Designing a nanobody against an XRE family regulator from Comamonas terrigena

The target is an XRE family transcriptional regulator from Comamonas terrigena, or possibly one domain of it.

Target sequence: MAAVPKVKPNPEVVLSKATLNAAMQLGLNNAELAKVLGISEPSISRIASGSRHIDPHSREGQTALILVRIFRALDLLVGGDSSARNAWMTSHNKVIASVPKAAIQTVPGLVHTIDYLDGMKGAA

Starting nanobody (VHH): QVQLQESGGGVVGPGGSLRLACAFSGRTSRLVEEAWFRQTPGEERDFVAAIIVFGDDTSYGDFVEGRFTITRDNAKNTVNLQMNFLKPEDTADYYCAASDSFSRLDSYDYWGQGTQVTVSS

In silico complex, binder last:
């Protein structure tokens, strides 16, 4: 059995920070992030200020986890190149049949986007 | 499936430094936390350090006492452990580990094969 840290990170705080970072890196404003998570813009503001956290077991937590995975998969694919990441997010993608930035603002598009990026693992 | 490969182990004198690296390959986009553990023969693995893959939050085992630093290179998809002021008691096999669940940040599903660090005069 592996030893664990004495003080464990709070999963809600960790996910909240990760989600805000992913949104920033993917070029999402608060209105767009609100649509991704299915919550209001005031709720995004409270998460950003730290007065509210994303519960990993909630519906918005499940979509937040997918958003974080999209950022990670895309960032690995482009080798950390922020210009390439932004271009990918804003350019029409034939397989997704949409602009990824718009596609991820719906649950089906969000899932389709991560499935597409995970399928690219052999090319990366 | 995620694969982990450690490197950077070796022999160093007391007070010396080593830098361990762990390379991740496969479906690594799911990873949320990456860590280092160490083990001496006949003992349980000890927690050394952990890092949240995208938030720069780190934690360390009490025995580290500020001597080690965990960092992540996102472009290379590696996590590194800079080990300074090494002591003989740091001699161990060092393992990297990873988790793909925020709900279980203290549980690691993926493990490397280990790299030996020996601190001797």
């Amino acid at each position: 059995m592996a030893a664990v840290p004495k003080v464990k990170p709070n999963p809600e705080v960790v996910l909240s920070k990760a989600t805000l970072n992913a949104a920033m890196q993917l070029g999402l404003n608060n209105a767009e992030l609100a649509k991704v998570l299915g919550i209001s813009e005031p709720s995004i503001s409270r998460i950003a200020s730290g007065s509210r956290h994303i519960d990993p077991h909630s519906r918005e937590g499940q979509t937040a986890l997918i958003l974080v995975r999209i950022f990670r998969a895309l960032d690995l694919l482009v080798g950390g190149d922020s210009s390439a990441r932004n271009a990918w997010m804003t350019s029409h993608n034939k397989v997704i049949a949409s602009v990824p930035k718009a596609a991820i603002q719906t649950v089906p598009g969000l899932v389709h986007t991560i499935d597409y990026l995970d399928g690219m693992k052999g090319a990366a | 499936q995620v694969q982990l490969q450690e490197s950077g182990g070796g022999v160093v004198g007391p007070g010396g430094s080593l830098r361990l690296a762990c390379a991740f390959s496969g479906r690594t986009s799911r990873l949320v936390e990456e860590a280092w553990f160490r083990q001496t023969p006949g003992e349980e693995r000890d927690f050394v350090a952990a890092i949240i893959v995208f938030g720069d939050d780190t934690s360390y085992g009490d025995f580290v006492e500020g001597r080690f630093t965990i960092t992540r290179d996102n472009a290379k998809n590696t996590v590194n452990l800079q080990m300074n002021f090494l002591k003989p008691e740091d001699t161990a096999d060092y393992y990297c580990a990873a988790s793909d669940s925020f709900s279980r940040l203290d549980s690691y599903d993926y493990w490397g094969q280990g790299t030996q660090v020996t601190v001797s005069s």

The site spans the target's N-terminal segment, helical residues from Pro11 to Asn21 and from Leu65 to Leu76, a loop bearing Pro56 and His57, and helical Ile114 and Asp118.

All structures and outcomes here are model predictions, so experiments could tell a different story. Numbering is sequential along each chain and follows no antibody scheme. Mutations are always in the binder, and each variant is built from and compared with the best design so far, called the parent.

1. The starting design has no reliably modelled binding mode, so the partners of its Arg30 in CDR1 and Phe54 in CDR2 are unknown. What does R30K/F54Y do? Prediction: The pair is expected to hurt. It keeps a positive charge and an aromatic ring, but the variant cannot be placed reliably either, so no contacts explain the result.

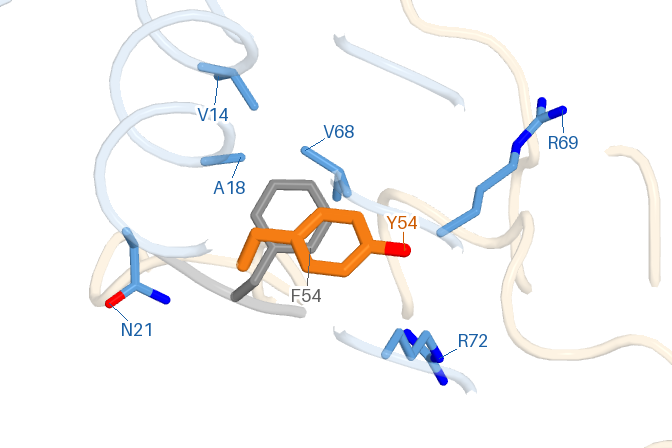
F54Y is shown with target Val14, Ala18, Asn21, Val68, Arg69 and Arg72, with the old side chain gray, the new one orange and the target's residues blue. Each close-up shows one of several predicted models, with close polar atoms joined by dashes; the discussion ignores those that don't recur across predictions.

2. Binder Ile52, also in CDR2, likewise has no known partner. How does I52L/F54V compare with the start? Prediction: This variant is expected to be a weaker binder. Its placement remains uncertain. Trading a ring for valine removes nonpolar surface, though there is no structural evidence that this is the cause.

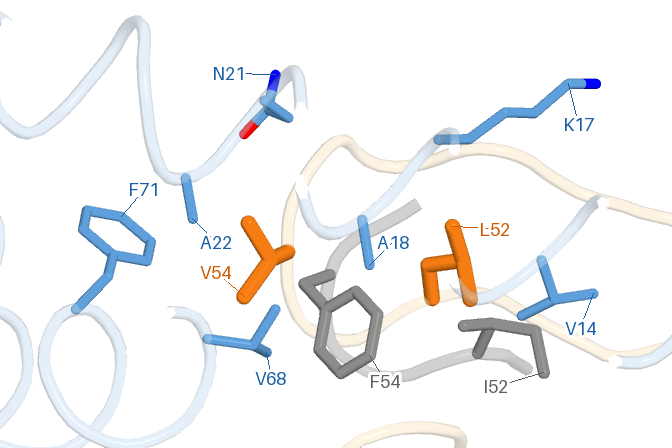
I52L/F54V is shown near target residues including Val14, Lys17, Ala18, Val68 and Phe71.

3. Binder Ser103 is a small polar residue in CDR3 with no established contacts. What follows from S103F? Prediction: The mutation is predicted to be advantageous, and the variant becomes the parent. A definite binding mode emerges, with Phe103 against target Pro56 and His57. This lone change earns the credit, probably because a nonpolar side chain covers those two rings better than serine can.

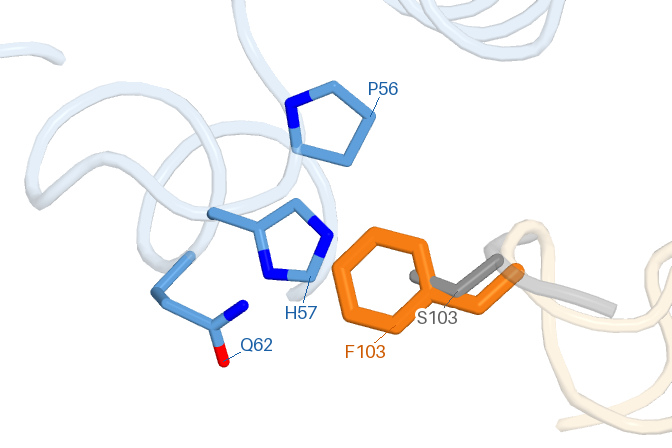
S103F is shown with target Pro56, His57 and Gln62.

4. Binder Asp106 in CDR3 rests against target Lys8. What is the effect of D106L? Prediction: It is expected to reduce affinity, so the parent stays. The binding mode becomes uncertain again. Leucine may be a poor neighbor for this lysine-bearing stretch, where a polar side chain could interact with both the target and water.

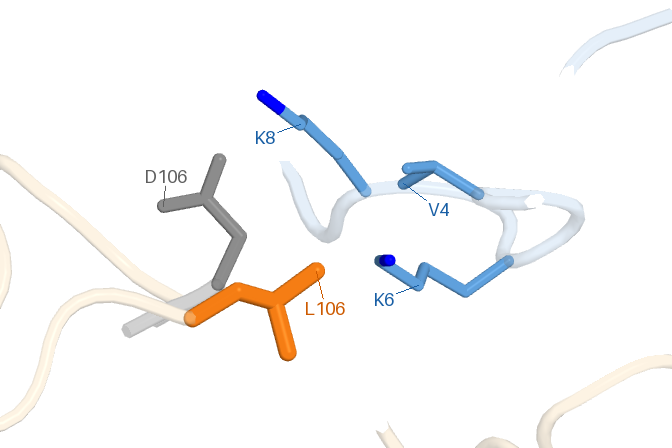
D106L is shown with target Val4, Lys6 and Lys8.

5. Binder Phe54 touches target Ala18 and Val68, while Phe102 in CDR3 lies against target Val14, Leu15 and Leu65. How does F54H/F102D fare? Prediction: It is predicted to be severely damaging and is dropped. The variant has no dependable placement. Both mutations bring polar groups to nonpolar surfaces, and burying the charge of aspartate is likely to be especially costly.

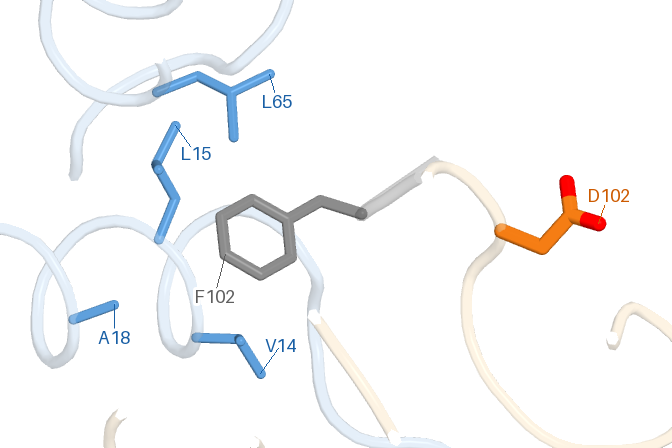
F102D is shown with target Val14, Leu15, Ala18 and Leu65, with the variant overlaid on the parent's pose.

6. Binder Ser29 in CDR1 has a backbone hydrogen bond with target Arg72, touches Ala73 and hydrogen-bonds to Asp118. Binder Phe102 covers the nonpolar patch just described. What does S29T/F102A do? Prediction: A much weaker binder is expected, and the parent stands. The complex is no longer well defined. Alanine probably leaves the patch uncovered, although threonine's extra methyl group could also interfere.

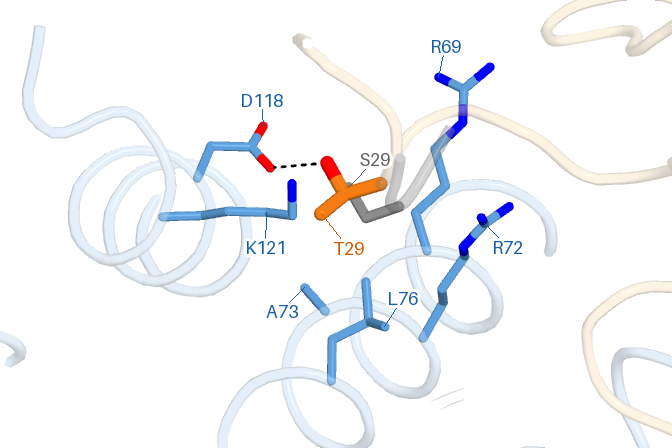
S29T is shown with target residues including Arg69, Arg72, Ala73 and Asp118.

7. Binder Phe54 meets target Ala18 and Val68, and binder Phe103 meets target Pro56 and His57. What happens with F54D/F103S? Prediction: The pair is expected to hurt greatly and is not kept. No clear binding mode survives. The likely reason is that two separate parts of the site each lose a ring, with one receiving a charge in its place.

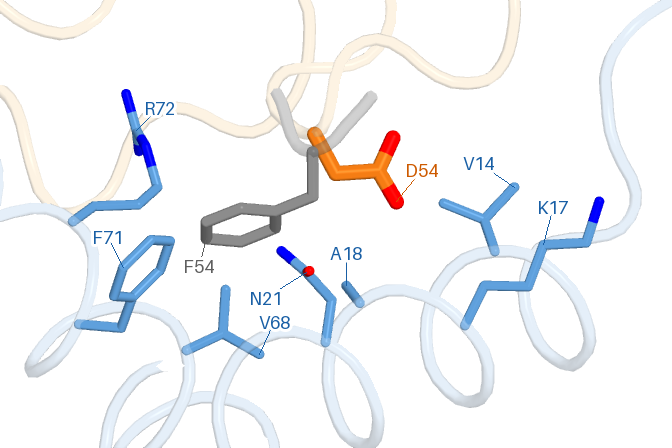
F54D is shown with target residues including Ala18, Val68, Phe71 and Arg72.

8. Binder Ser101 in CDR3 has no lasting contact, whereas Phe103 leans on the target's Pro56 and His57. How does S101T/F103S compare? Prediction: It is predicted to be damaging, leaving the parent in place. The placement is unreliable, as in every design so far with Ser103. Undoing variant 3 could account for the loss, and the separate effect of Thr101 is unknown.

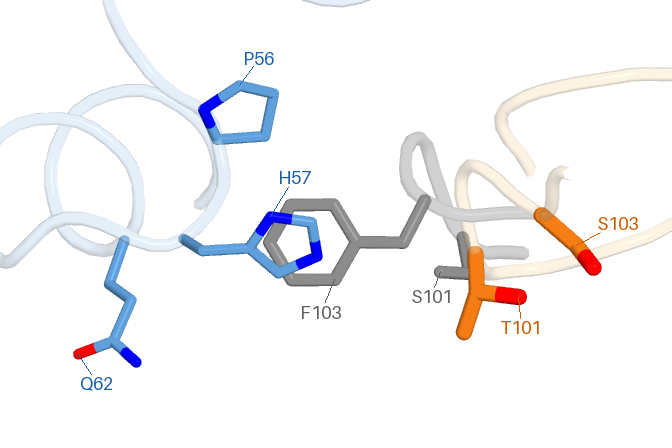
S101T/F103S is shown with target Pro56, His57 and Gln62.

9. Binder Asp57 in CDR2 forms a salt bridge with target Lys17, and binder Phe102 contacts target Val14, Leu15 and Leu65. What comes of D57E/F102Y? Prediction: The mutations are expected to reduce affinity sharply and are discarded. Both are conservative, yet the binder's position becomes uncertain. The longer acid may fit the salt bridge poorly, or the added hydroxyl may be unwelcome among nonpolar side chains.

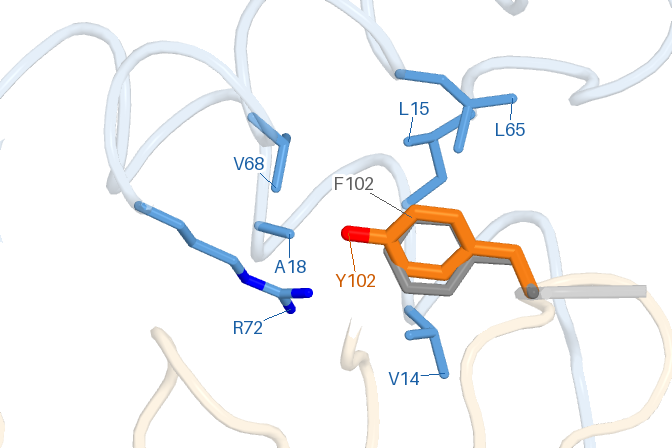
F102Y is shown with target residues including Val14, Leu15, Ala18 and Leu65.

10. Binder Ser29 engages target Arg72, Ala73 and Asp118, while binder Asp106 touches target Lys8. What does S29Y/D106R do? Prediction: The pair is expected to enhance affinity and is carried forward. Tyr29 spreads over target Arg69, Arg72, Ala73, Ile114 and Asp118, hydrogen-bonding to the last, and Arg106 meets target Pro5 and Pro9. Binder positions 28 and 29 lose their backbone hydrogen bonds with target Arg72. The broader packing plausibly outweighs that loss, but either mutation could supply the gain.

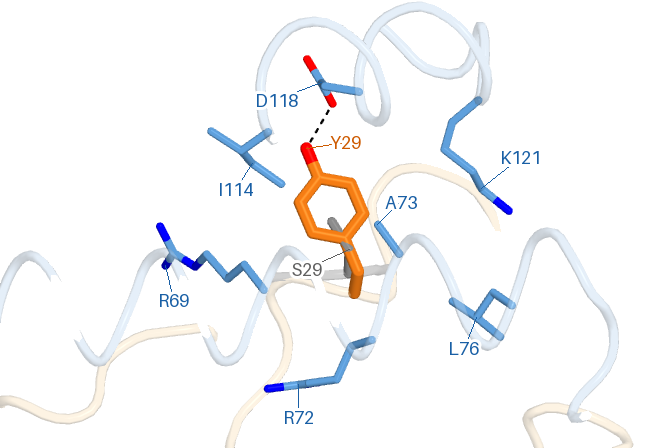
S29Y is shown with target residues including Arg69, Arg72, Ala73, Ile114 and Asp118.

11. In CDR3, Ser99 makes no consistent contact and Phe103 touches target Pro56 and His57. How does S99G/F103V fare? Prediction: The variant is expected to be a stronger binder and becomes the parent. Val103 touches target His57, while Gly99 has no steady partner. Binder Thr28 regains its backbone bond with target Arg72, and binder Phe102 reaches target Ala18. Glycine may let the loop settle differently, and a smaller nonpolar residue appears sufficient at 103 in this setting.

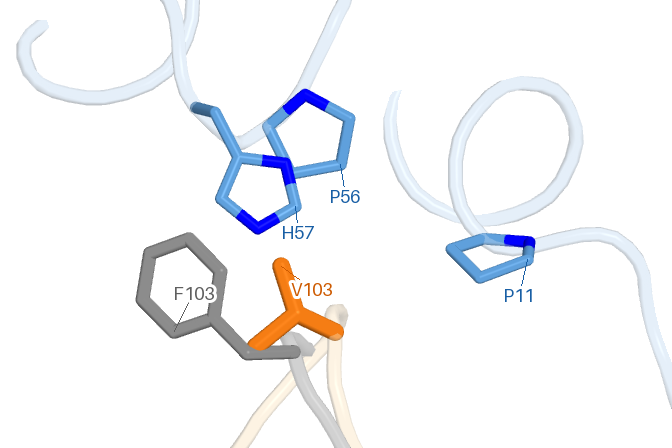
F103V is shown with target Pro11, Pro56 and His57.

12. Binder Asp57 pairs with target Lys17, and Asp100 in CDR3 has a backbone hydrogen bond with target Arg69. What is the effect of D57Y/D100Y? Prediction: It is predicted to be highly damaging and is set aside. Tyr57 touches target Val13, Val14 and Lys17, hydrogen-bonding to the lysine, but Tyr100 only grazes Arg69. Binder Tyr29 gains a backbone bond with target Arg72, while binder Leu105 leaves target Pro11. The new contacts apparently cannot replace two acids near positive target residues.

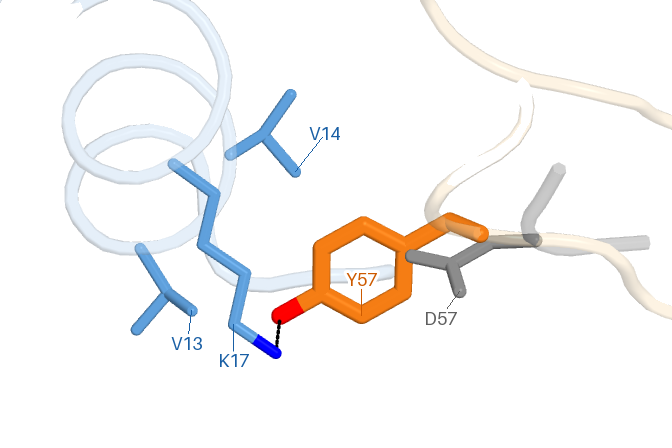
D57Y is shown with target Val13, Val14 and Lys17.

13. Binder Arg30 lies against target Arg69 despite their like charges, and binder Phe102 covers target Val14, Leu15, Ala18 and Leu65. What follows from R30G/F102Y? Prediction: The pair is expected to hurt, so the parent remains. Gly30 scarcely reaches Arg69, and Tyr102 keeps the same neighbors. Any relief of repulsion may be outweighed by a hydroxyl in nonpolar surroundings or by a more flexible CDR1.

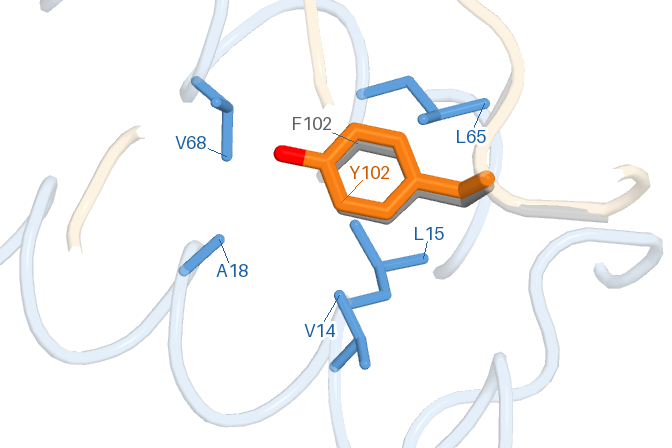
F102Y is shown with target Val14, Leu15, Ala18, Leu65 and Val68.

14. In CDR1, Gly26 brushes target Lys121 and Arg27 forms a salt bridge with target Asp118. How does G26P/R27Y compare? Prediction: This is expected to be a far weaker binder and is not kept. Pro26 has no stable contact, and Tyr27 rests on Lys121. Binder Arg30 shifts from target Arg69 to a salt bridge with Asp118. That substitute may not make up for the original pairing, and proline may also strain the loop.

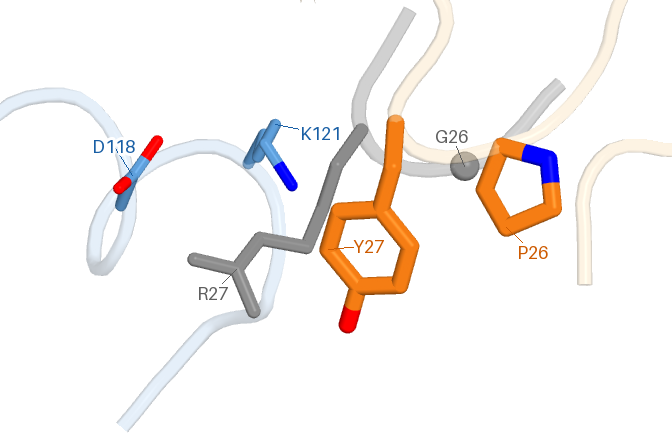
G26P/R27Y is shown with target Asp118 and Lys121.

15. Binder Arg30 sits beside target Arg69, and binder Phe54 now touches target Val68 and Arg72. What does R30K/F54Y do in this parent? Prediction: The pair is expected to help, giving a new parent. Tyr54 contacts target Phe71, Arg72 and Asp75 and hydrogen-bonds to Asp75. Lys30 only skims Arg69, and binder Phe102 extends to target Val68. The new bond and reduced repulsion are both plausible causes. The same pair is unfavorable in variant 1, so its value seems to depend on the intervening mutations.

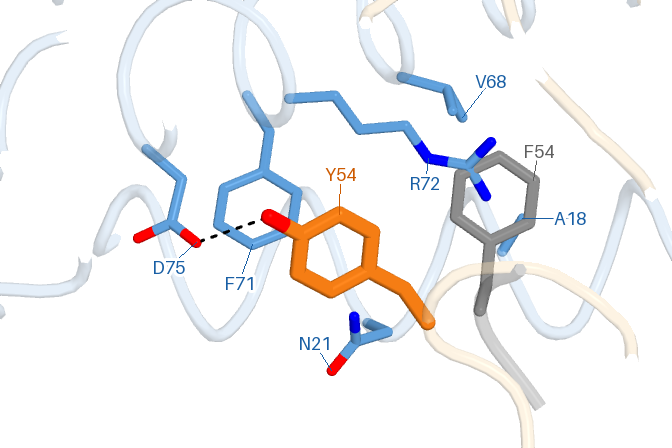
F54Y is shown with target residues including Val68, Phe71, Arg72 and Asp75.

16. Binder Tyr29 spans target Arg69, Arg72, Ala73, Ile114 and Asp118, and binder Phe102 covers target Val14, Leu15, Ala18, Leu65 and Val68. What happens with Y29I/F102S? Prediction: The mutations are expected to reduce affinity greatly and are dropped. The binder can no longer be placed with confidence, probably because two extensively packed rings and a hydrogen bond to Asp118 disappear together.

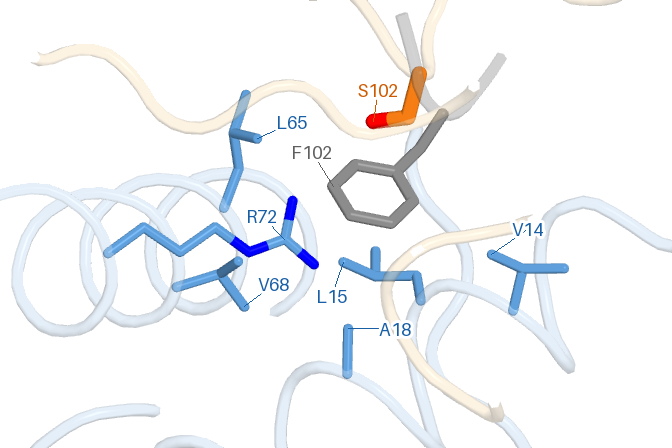
F102S is overlaid on the parent's pose, near target residues including Val14, Leu15, Leu65 and Val68.

17. Binder Tyr29 hydrogen-bonds to target Asp118, and binder Ile52 touches target Val14. How does Y29F/I52V fare? Prediction: It is predicted to be strongly damaging, and the parent stays. Both residues keep their neighbors, but Phe29 lacks the bond to Asp118. Binder Tyr54 loses its hold on target Asp75, and binder Leu31 loses a backbone bond with target Arg72. New hydrogen bonds join binder Asn77 to target Arg72 and binder Arg106 to the backbone of target Val7. The missing hydroxyl is a likely cause, though the shorter Val52 may contribute.

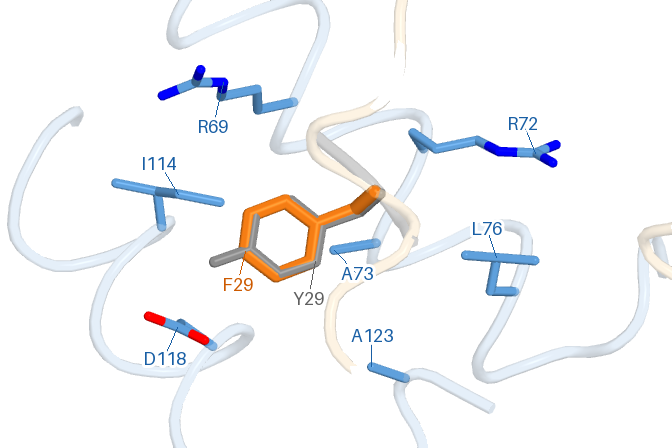
Y29F is shown with target residues including Arg69, Arg72, Ala73, Ile114 and Asp118.

18. Binder Tyr54 touches target Phe71 and Arg72 and bonds to Asp75, while binder Phe102 occupies the patch around target Leu15 and Leu65. What comes of Y54W/F102H? Prediction: The pair is expected to hurt badly and is discarded. The binding mode is unresolved. Tryptophan is bulkier and lacks tyrosine's hydroxyl, and histidine is more polar than phenylalanine, so either could disturb the fit.

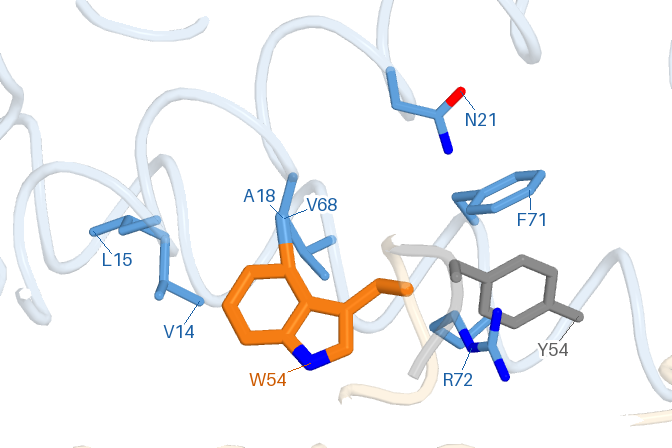
Y54W is shown with target residues including Ala18, Asn21, Val68, Phe71 and Arg72.

The best design overall is variant 15, which differs from the start by S29Y/R30K/F54Y/S99G/S103V/D106R. It is expected to be a much stronger binder than the start, and its interface is modelled with confidence.

Final sequence: QVQLQESGGGVVGPGGSLRLACAFSGRTYKLVEEAWFRQTPGEERDFVAAIIVYGDDTSYGDFVEGRFTITRDNAKNTVNLQMNFLKPEDTADYYCAAGDSFVRLRSYDYWGQGTQVTVSS

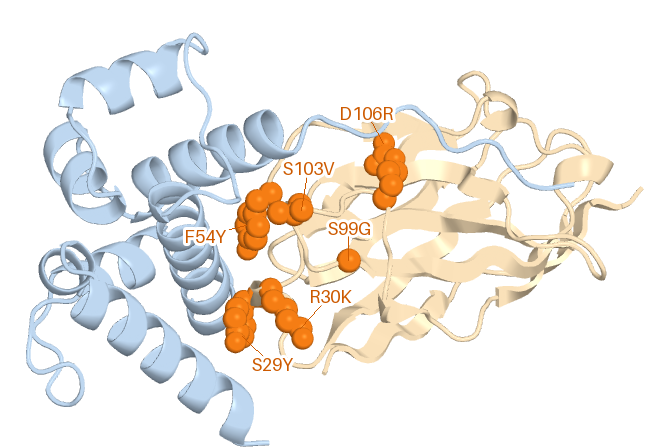
The final complex is shown with the target pale blue, the binder pale orange and the side chains that differ from the start as orange spheres.

For this target, the predictions favor a nonpolar center surrounded by matched polar contacts. At the center, binder Phe102 covers target Val14, Leu15, Ala18, Leu65 and Val68. Every variant replacing it with a smaller or more polar residue, even tyrosine, fares worse, although each also carries a second mutation. Binder position 103 favors a nonpolar residue, phenylalanine or valine, against target Pro56 and His57. Binder Leu105 adds packing on target Pro9, Pro11 and Val14, and binder Arg106 lies along target Lys8 and Pro9.

Around that center, the favored design has tyrosines at binder positions 29 and 54, combining ring packing with hydrogen bonds to target Asp118 and Asp75, respectively. It keeps salt bridges from binder Arg27 to target Asp118 and from binder Asp57 to target Lys17, along with backbone bonds from binder Leu31 and Val53 to target Arg72. With the caution that most evidence comes from paired mutations, the predictions argue against serine at binder position 103, leucine at 106, acids at 54 or 102, removing the Tyr29 hydroxyl, and trading the salt bridges for aromatic bulk.